# Mutating a helical minibinder against a C1q domain

The starting design is a 63-residue, three-helix minibinder, modelled lying across the β-strands of a C1q domain-containing protein from Unionidae, the freshwater mussels.

Starting design: MSRRRTREEIQAEQKMREAGLDPDGSAEERDELYDMFSRALSRVPPGSPAARQLNAYMRYLRS

Target: MAKTTFSTIQTIPGILRRKVKGISTKQIGFCVTNANGKITINLNEIVHFDTILHNEGNGFNKQTGMFTCPVPGIYFFVLSVLTSRGSSIGVSIIVDGEIKARSYADGSIAYDQGSISTMVRCEAGHNVWTSVYFGSSIYGDYYSSFSGFLLWGDGSS

Binder residues Met16, Ala19, Leu21, Phe37 and Tyr57 gather around target Met119. Helix 2 covers target Phe149, Leu151 and Trp152, while helix 3 rests on target Phe76, Val78 and Ser117, making a largely hydrophobic interface.

All structures and changes in binding described here are computed, not measured. Each step mutates the baseline, meaning the best binder so far. Residues belong to the binder unless marked as the target's.

## Step 1

What happens with Leu21 to Phe, Phe37 to Ile and Leu54 to Asp?

The variant comes out far behind in the prediction, with no reliable pose. Leu21 and Phe37 normally touch target Met119, and Leu54 meets target Phe76. Burying a charged aspartate against that ring is a likely cost, though it is not tested alone.

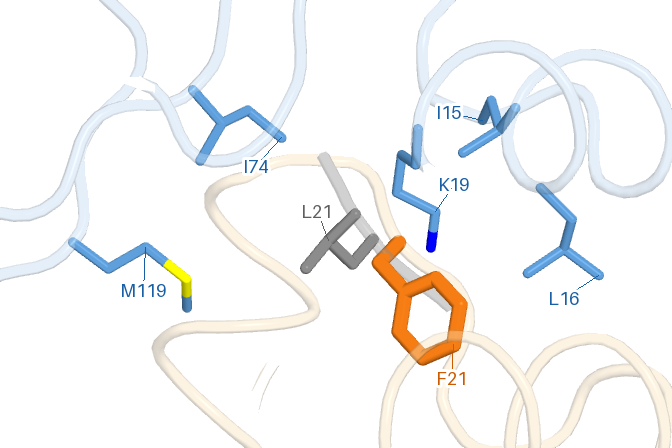
Leu21 to Phe, overlaid on the baseline pose near target Ile74 and Met119, with the old side chain gray, the new one orange and target residues blue. Only one of the repeated predictions is pictured each time, with dashes for its possible hydrogen bonds; the text goes by what most predictions agree on, which may be fewer bonds.

## Step 2

How do Ala40 to Gly, Gln53 to Met and Tyr57 to Met fare?

Predicted affinity is much lower, and the binder's placement is uncertain. In the baseline, Ala40 touches target Phe149, Gln53 hydrogen-bonds to target Ser117, and Tyr57 lies against target Met119. This step alone cannot show which contact matters most.

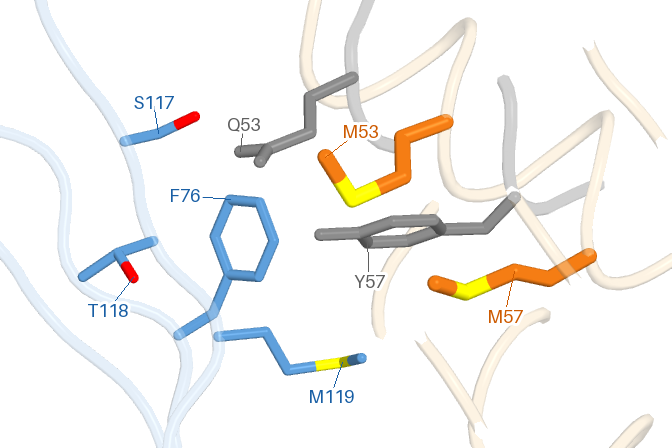
Gln53 to Met and Tyr57 to Met, near target Phe76, Ser117 and Met119.

## Step 3

What follows from Leu21 to Gln, Glu29 to Asn and Phe37 to Leu?

The calculation strongly disfavors them and yields no dependable pose. Loop residue Leu21 covers target Ile74 and Met119, where a polar amide probably fits poorly. Glu29's contact with target Ile12 and Phe37's with target Met119 may also suffer.

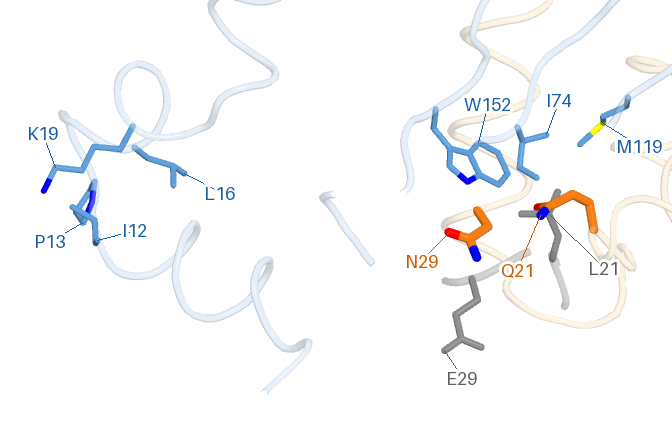
Leu21 to Gln and Glu29 to Asn, near target Ile12, Ile74 and Met119.

## Step 4

What about Glu29 to Tyr with Tyr57 to His?

The pair badly underperforms in silico, leaving the docking unresolved. Histidine is smaller and more polar than tyrosine and may cover target Met119 less well, while a bulky ring at 29 could crowd target Ile12.

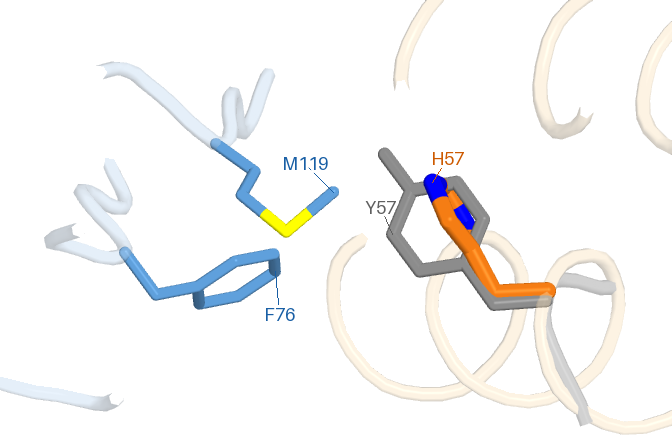
Tyr57 to His, overlaid on the baseline pose near target Phe76 and Met119.

## Step 5

How do Asp22 to Glu, Glu32 to Asp and Leu54 to Ile compare with the baseline?

They come out behind in the prediction, without a trustworthy pose. Neither original acidic residue holds a steady contact, so suspicion falls on position 54, where β-branched isoleucine may fit target Phe76 less well than leucine.

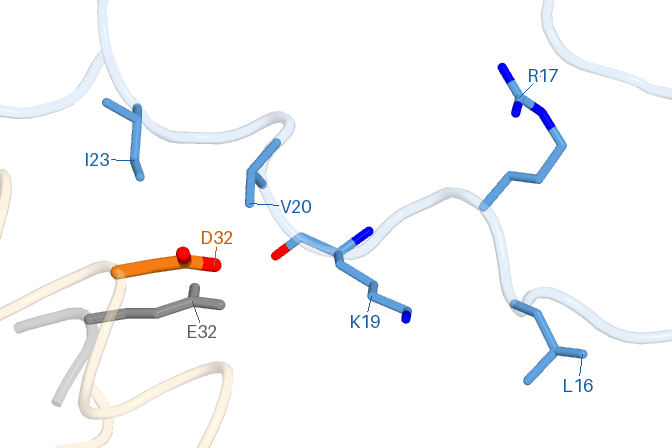
Glu32 to Asp, near target Arg17, Lys19 and Ile23.

## Step 6

What results from Arg39 to Pro, Ala40 to Gly and Gln53 to Met?

Predicted affinity is higher, and this variant becomes the baseline. Position 53 trades hydrogen bonding to target Ser117 for packing against target Phe76, which suits a flexible, nonpolar methionine. Pro39 makes no steady contact, and Gly40 only grazes target Phe149 and Leu151. Elsewhere, Phe37 gains target Leu151, while Leu21 loses target Ile74.

Gly40 and Met53 also appear in step 2, so the difference lies in keeping Tyr57, adding Pro39, or both.

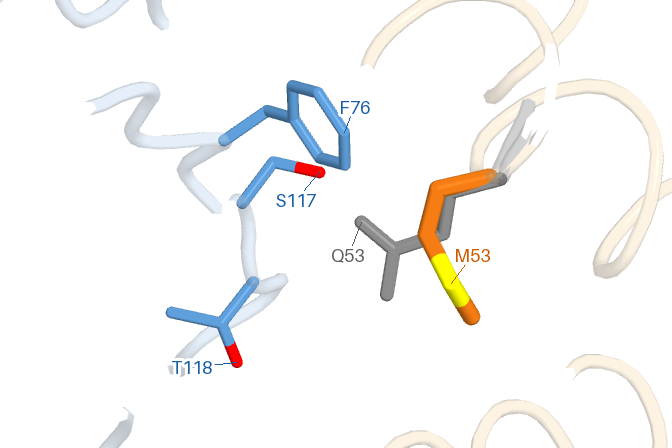
Gln53 to Met, near target Phe76 and Ser117.

## Step 7

What do Gln11 to Tyr and Tyr60 to Arg do?

They are predicted to stabilize the complex, and both are carried forward. Gln11 has no lasting contact, whereas the longer Tyr11 reaches from helix 1 to hydrogen-bond with target Thr118. Position 60 stays unengaged, so that bond is a plausible, though unproven, explanation.

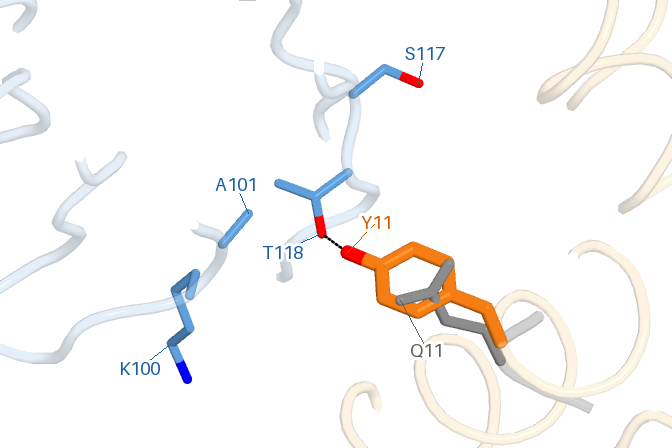
Gln11 to Tyr, near target Lys100, Ser117 and Thr118.

## Step 8

Where do Tyr11 to Leu, Ala19 to Val and Ala50 to Leu lead?

The design falls far behind in the prediction and cannot be placed reliably. Leucine lacks the hydroxyl for bonding to target Thr118. Ala19 and Ala50 sit close to target Arg121 and Val78, respectively, where larger side chains may not fit.

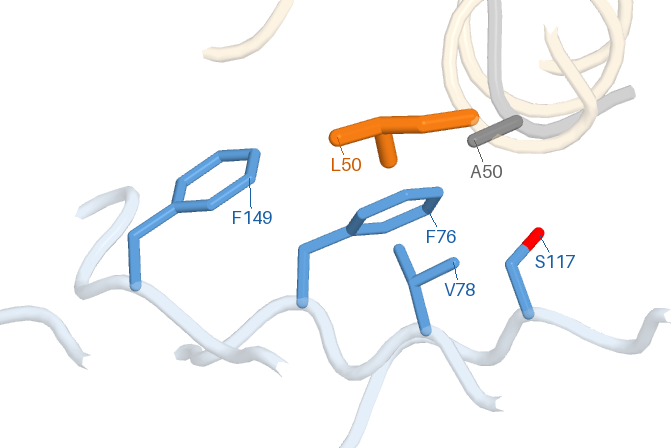
Ala50 to Leu, overlaid on the baseline pose near target Phe76 and Val78.

## Step 9

What is the effect of Met36 to Tyr and Tyr57 to Leu?

They are predicted to destabilize the complex greatly, and no clear pose emerges. Flexible Met36 nestles among target Ile74, Leu151 and Trp152, which a rigid ring may not manage. Leucine also cannot reproduce Tyr57's hydrogen bond to the backbone of target Met119.

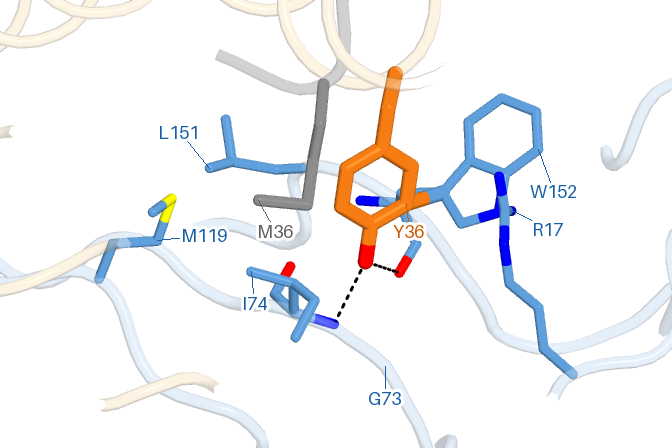
Met36 to Tyr, near target Ile74, Leu151 and Trp152.

## Step 10

How do the charge reversals Glu32 to Lys and Arg43 to Glu fare?

Predicted affinity is far lower, and the binder docks differently. Lys32, like Glu32, has no steady partner. Glu43 keeps arginine's contact with target Phe149 and adds hydrogen bonds to target Phe30, His54 and Ser147. These added contacts do not explain the loss.

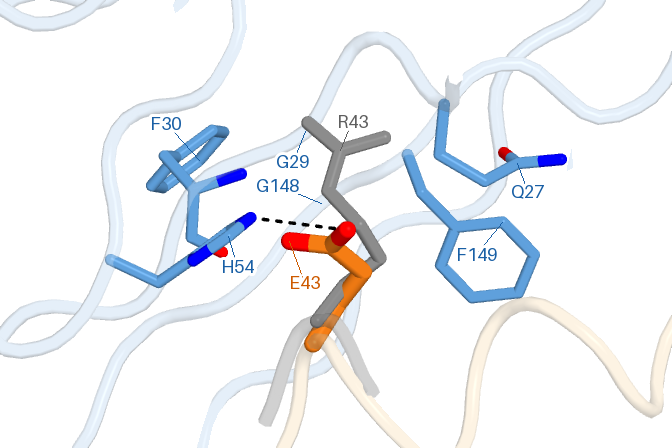
Arg43 to Glu near target Phe30, His54 and Phe149, with the old binder overlaid on the new pose.

## Step 11

What comes of Tyr11 to Gln, Asp24 to Ser and Tyr57 to Asn?

The set is heavily disfavored by the calculation, with its pose in doubt. Asp24 has no regular contact, but Tyr11 bonds to target Thr118 and Tyr57 covers target Met119. Small, polar asparagine probably cannot replace that aromatic surface.

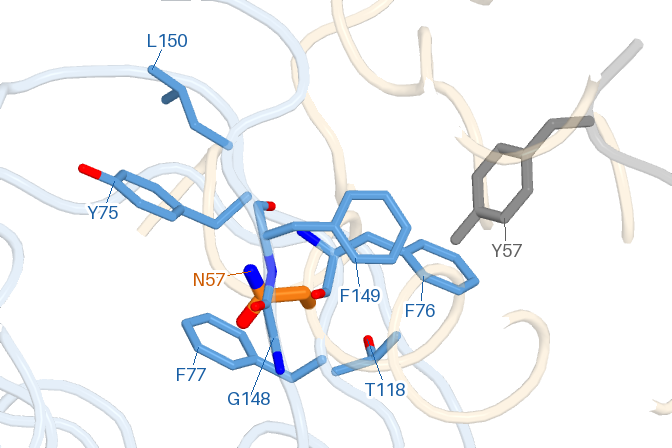
Tyr57 to Asn, overlaid on the baseline pose near target Phe76 and Phe149.

## Step 12

What happens with Lys15 to Met and Ala19 to Lys?

The variant underperforms in silico by a wide margin. Lys15's hydrogen bonds to target Lys100 and Thr118 give way to methionine packing against target Thr118 and Met119, while Lys19 bonds to the backbone of target Met119. The pose shifts and Tyr11 loses its bond, suggesting that the new contacts displace more useful ones.

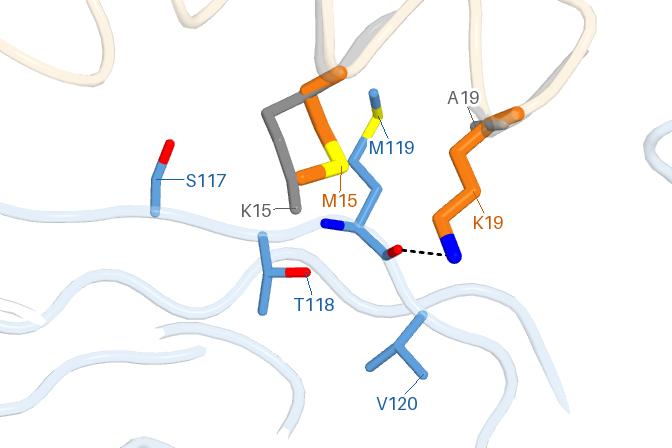
Ala19 to Lys and Lys15 to Met near target Thr118 and Met119, with the old binder overlaid on the new pose.

## Step 13

What about Tyr11 to Ser and Leu54 to Ala?

Predicted affinity drops sharply, and the model finds no convincing arrangement. Both side chains shrink, so serine probably cannot reach target Thr118, and alanine likely leaves a gap beside target Phe76.

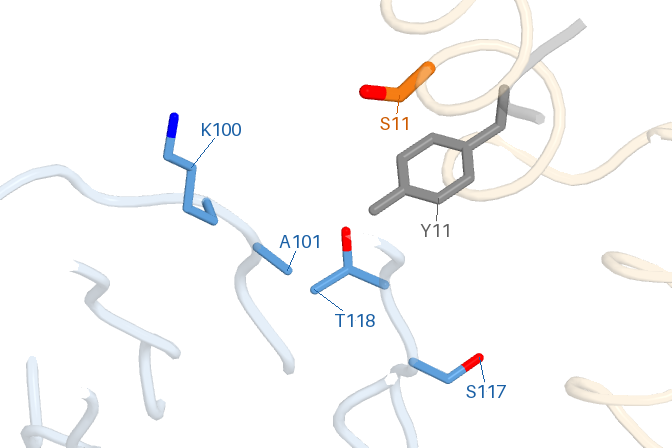
Tyr11 to Ser, overlaid on the baseline pose near target Ser117 and Thr118.

## Step 14

How do Ala19 to Asn and Val44 to Ile perform?

They finish far behind in the prediction. Ile44 retains valine's contact with target Phe149, and Asn19 bonds to the backbone of target Met119 and Arg121. However, the binder shifts, parting Tyr11 from target Thr118 and Met36 from target Leu151. Extra bulk at 19 may again be responsible.

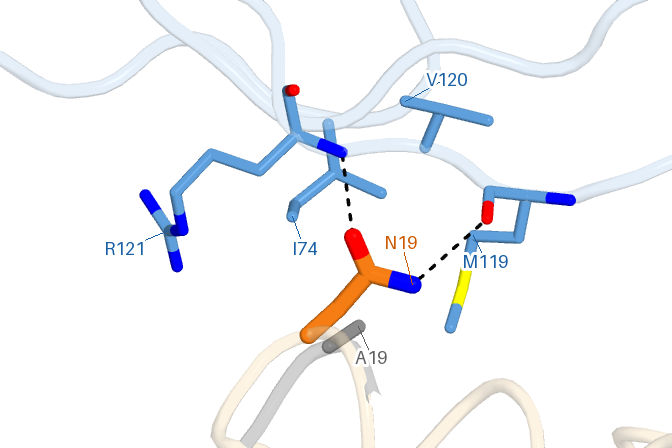
Ala19 to Asn, near target Met119, Val120 and Arg121.

## Step 15

What follows from Ala19 to Glu, Leu21 to Glu and Met53 to Phe?

They are predicted to destabilize the complex severely, leaving no credible pose. The glutamates bring charge toward target Met119, which Leu21 normally covers, probably at a desolvation cost. Met53 only brushes target Ser117 in this baseline, and the effect of phenylalanine there is unclear.

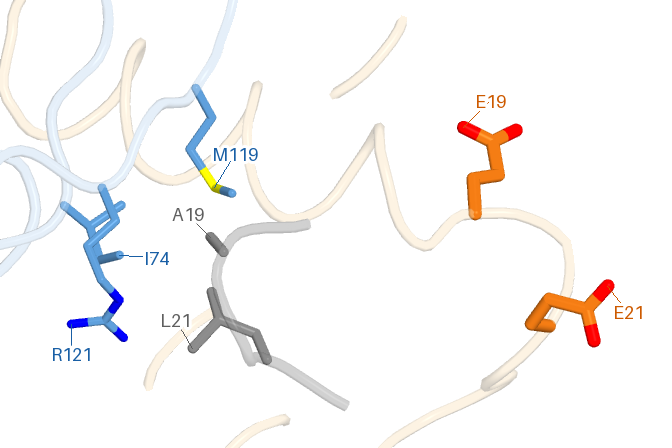
Ala19 to Glu and Leu21 to Glu, overlaid on the baseline pose near target Ile74, Met119 and Arg121.

## Step 16

What do Lys15 to Leu, Ala50 to Thr and Tyr57 to His do?

The calculation strongly disfavors the combination and cannot settle its placement. Leucine cannot form Lys15's side-chain hydrogen bonds, threonine adds polar bulk beside target Val78, and histidine may cover target Met119 poorly. Any of these could contribute.

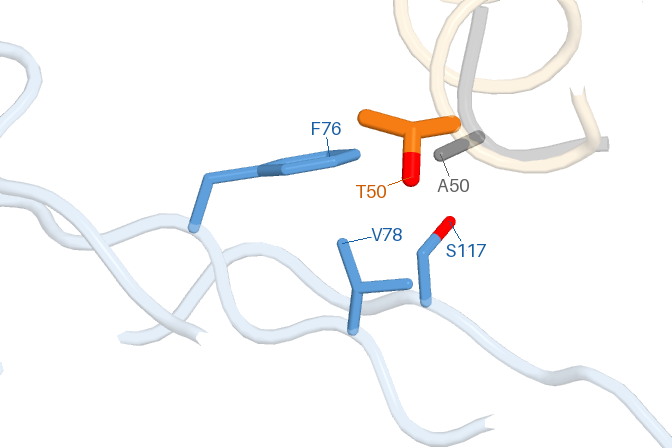
Ala50 to Thr, overlaid on the baseline pose near target Phe76 and Val78.

## Step 17

Where do Arg43 to Gln and Ala50 to Val lead?

Predicted affinity is much lower, with no secure pose. Glutamine offers target Phe149 a shorter nonpolar stretch than arginine does. Valine, like leucine and threonine earlier, may be too large for Ala50's place against target Val78.

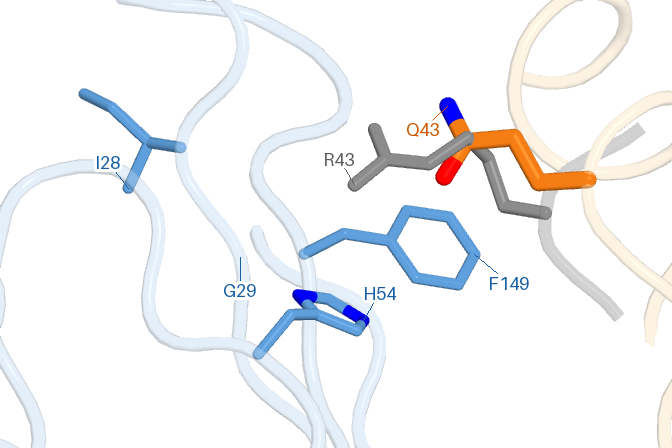
Arg43 to Gln, overlaid on the baseline pose near target His54 and Phe149.

## Step 18

What comes of Phe37 to Val, Pro39 to Arg and Arg43 to Tyr?

The variant outperforms the baseline in silico and replaces it. Tyr43 keeps the contact with target Phe149, spreads onto target Gly29 and His54, and hydrogen-bonds to target Glu56 and, through its backbone, target Ser147. A ring with a polar tip seems to suit this mixed surface better than glutamate or glutamine.

Val37 only skims target Met119 and Leu151, which Phe37 covers. Arg39 has no steady contact, though removing proline may help helix 2. As the pose shifts, Leu21 and Leu33 reach target Trp152, while hydrogen bonds from Tyr11 to target Thr118, Lys15 to target Lys100 and Ala19 to target Arg121 disappear. No single mutation can be credited.

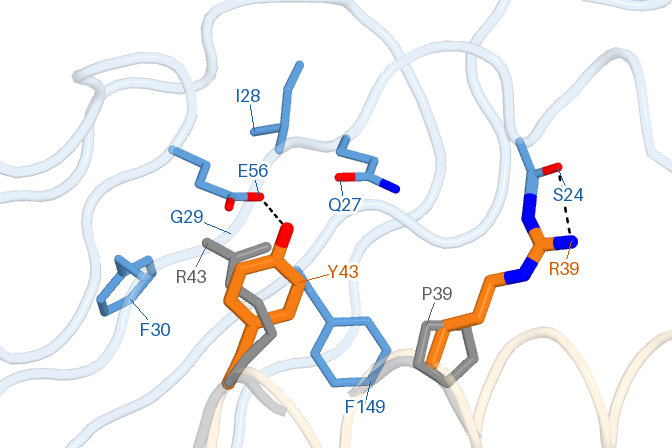
Arg43 to Tyr and Pro39 to Arg near target Gly29, Glu56 and Phe149, with the old binder overlaid on the new pose.

## Step 19

How do Gly20 to Leu and Met36 to Gln fare?

They greatly underperform in silico, and the pose becomes uncertain. Glutamine puts an amide where Met36 lies against target Leu151 and Trp152, probably a poor match. Gly20 has no steady contact, but its loop may need glycine's flexibility.

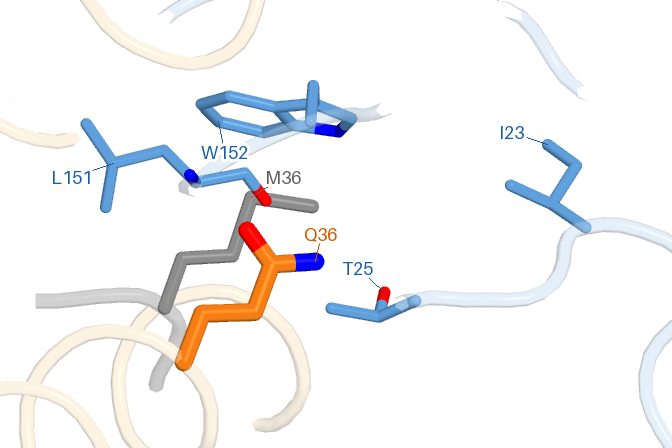
Met36 to Gln, near target Leu151 and Trp152.

## What the target wants

The best design comes from step 18 and stands far ahead of the start in the prediction. It carries Tyr11, Val37, Gly40, Tyr43, Met53 and Arg60, with Arg39 restored.

Final design: MSRRRTREEIYAEQKMREAGLDPDGSAEERDELYDMVSRGLSYVPPGSPAARMLNAYMRRLRS

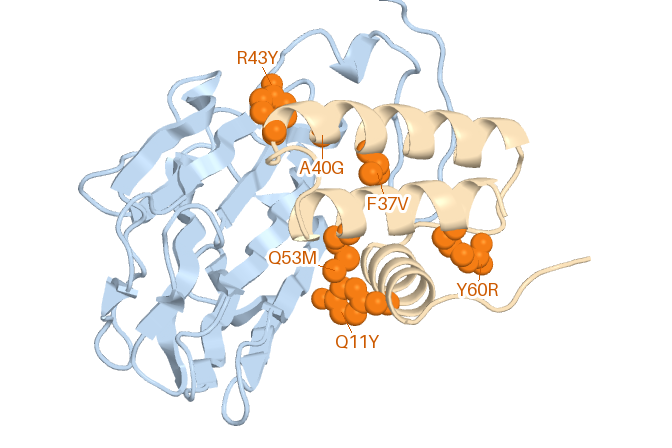
The final complex, with the target pale blue, the binder pale orange and side chains that differ from the start as orange spheres.

The predictions favor hydrophobic cover for the target's strands: Met16 and Leu21 on target Met119, Leu33 and Met36 on target Trp152, Met53 on target Val78, and Leu54 on target Phe76 and Phe149. They also favor tyrosines where polar partners are within reach. Tyr43 packs and bonds at target Glu56, while Tyr11 and Tyr57 both bond to target Ser117 in the final pose, with Tyr57 also covering target Phe76 and Met119.

Because the mutations come in groups, lessons about single positions remain inferences. With that caution, the predictions favor keeping Ala19 and Ala50 small, retaining Tyr57, and avoiding polar or charged side chains at 21, 36 and 54.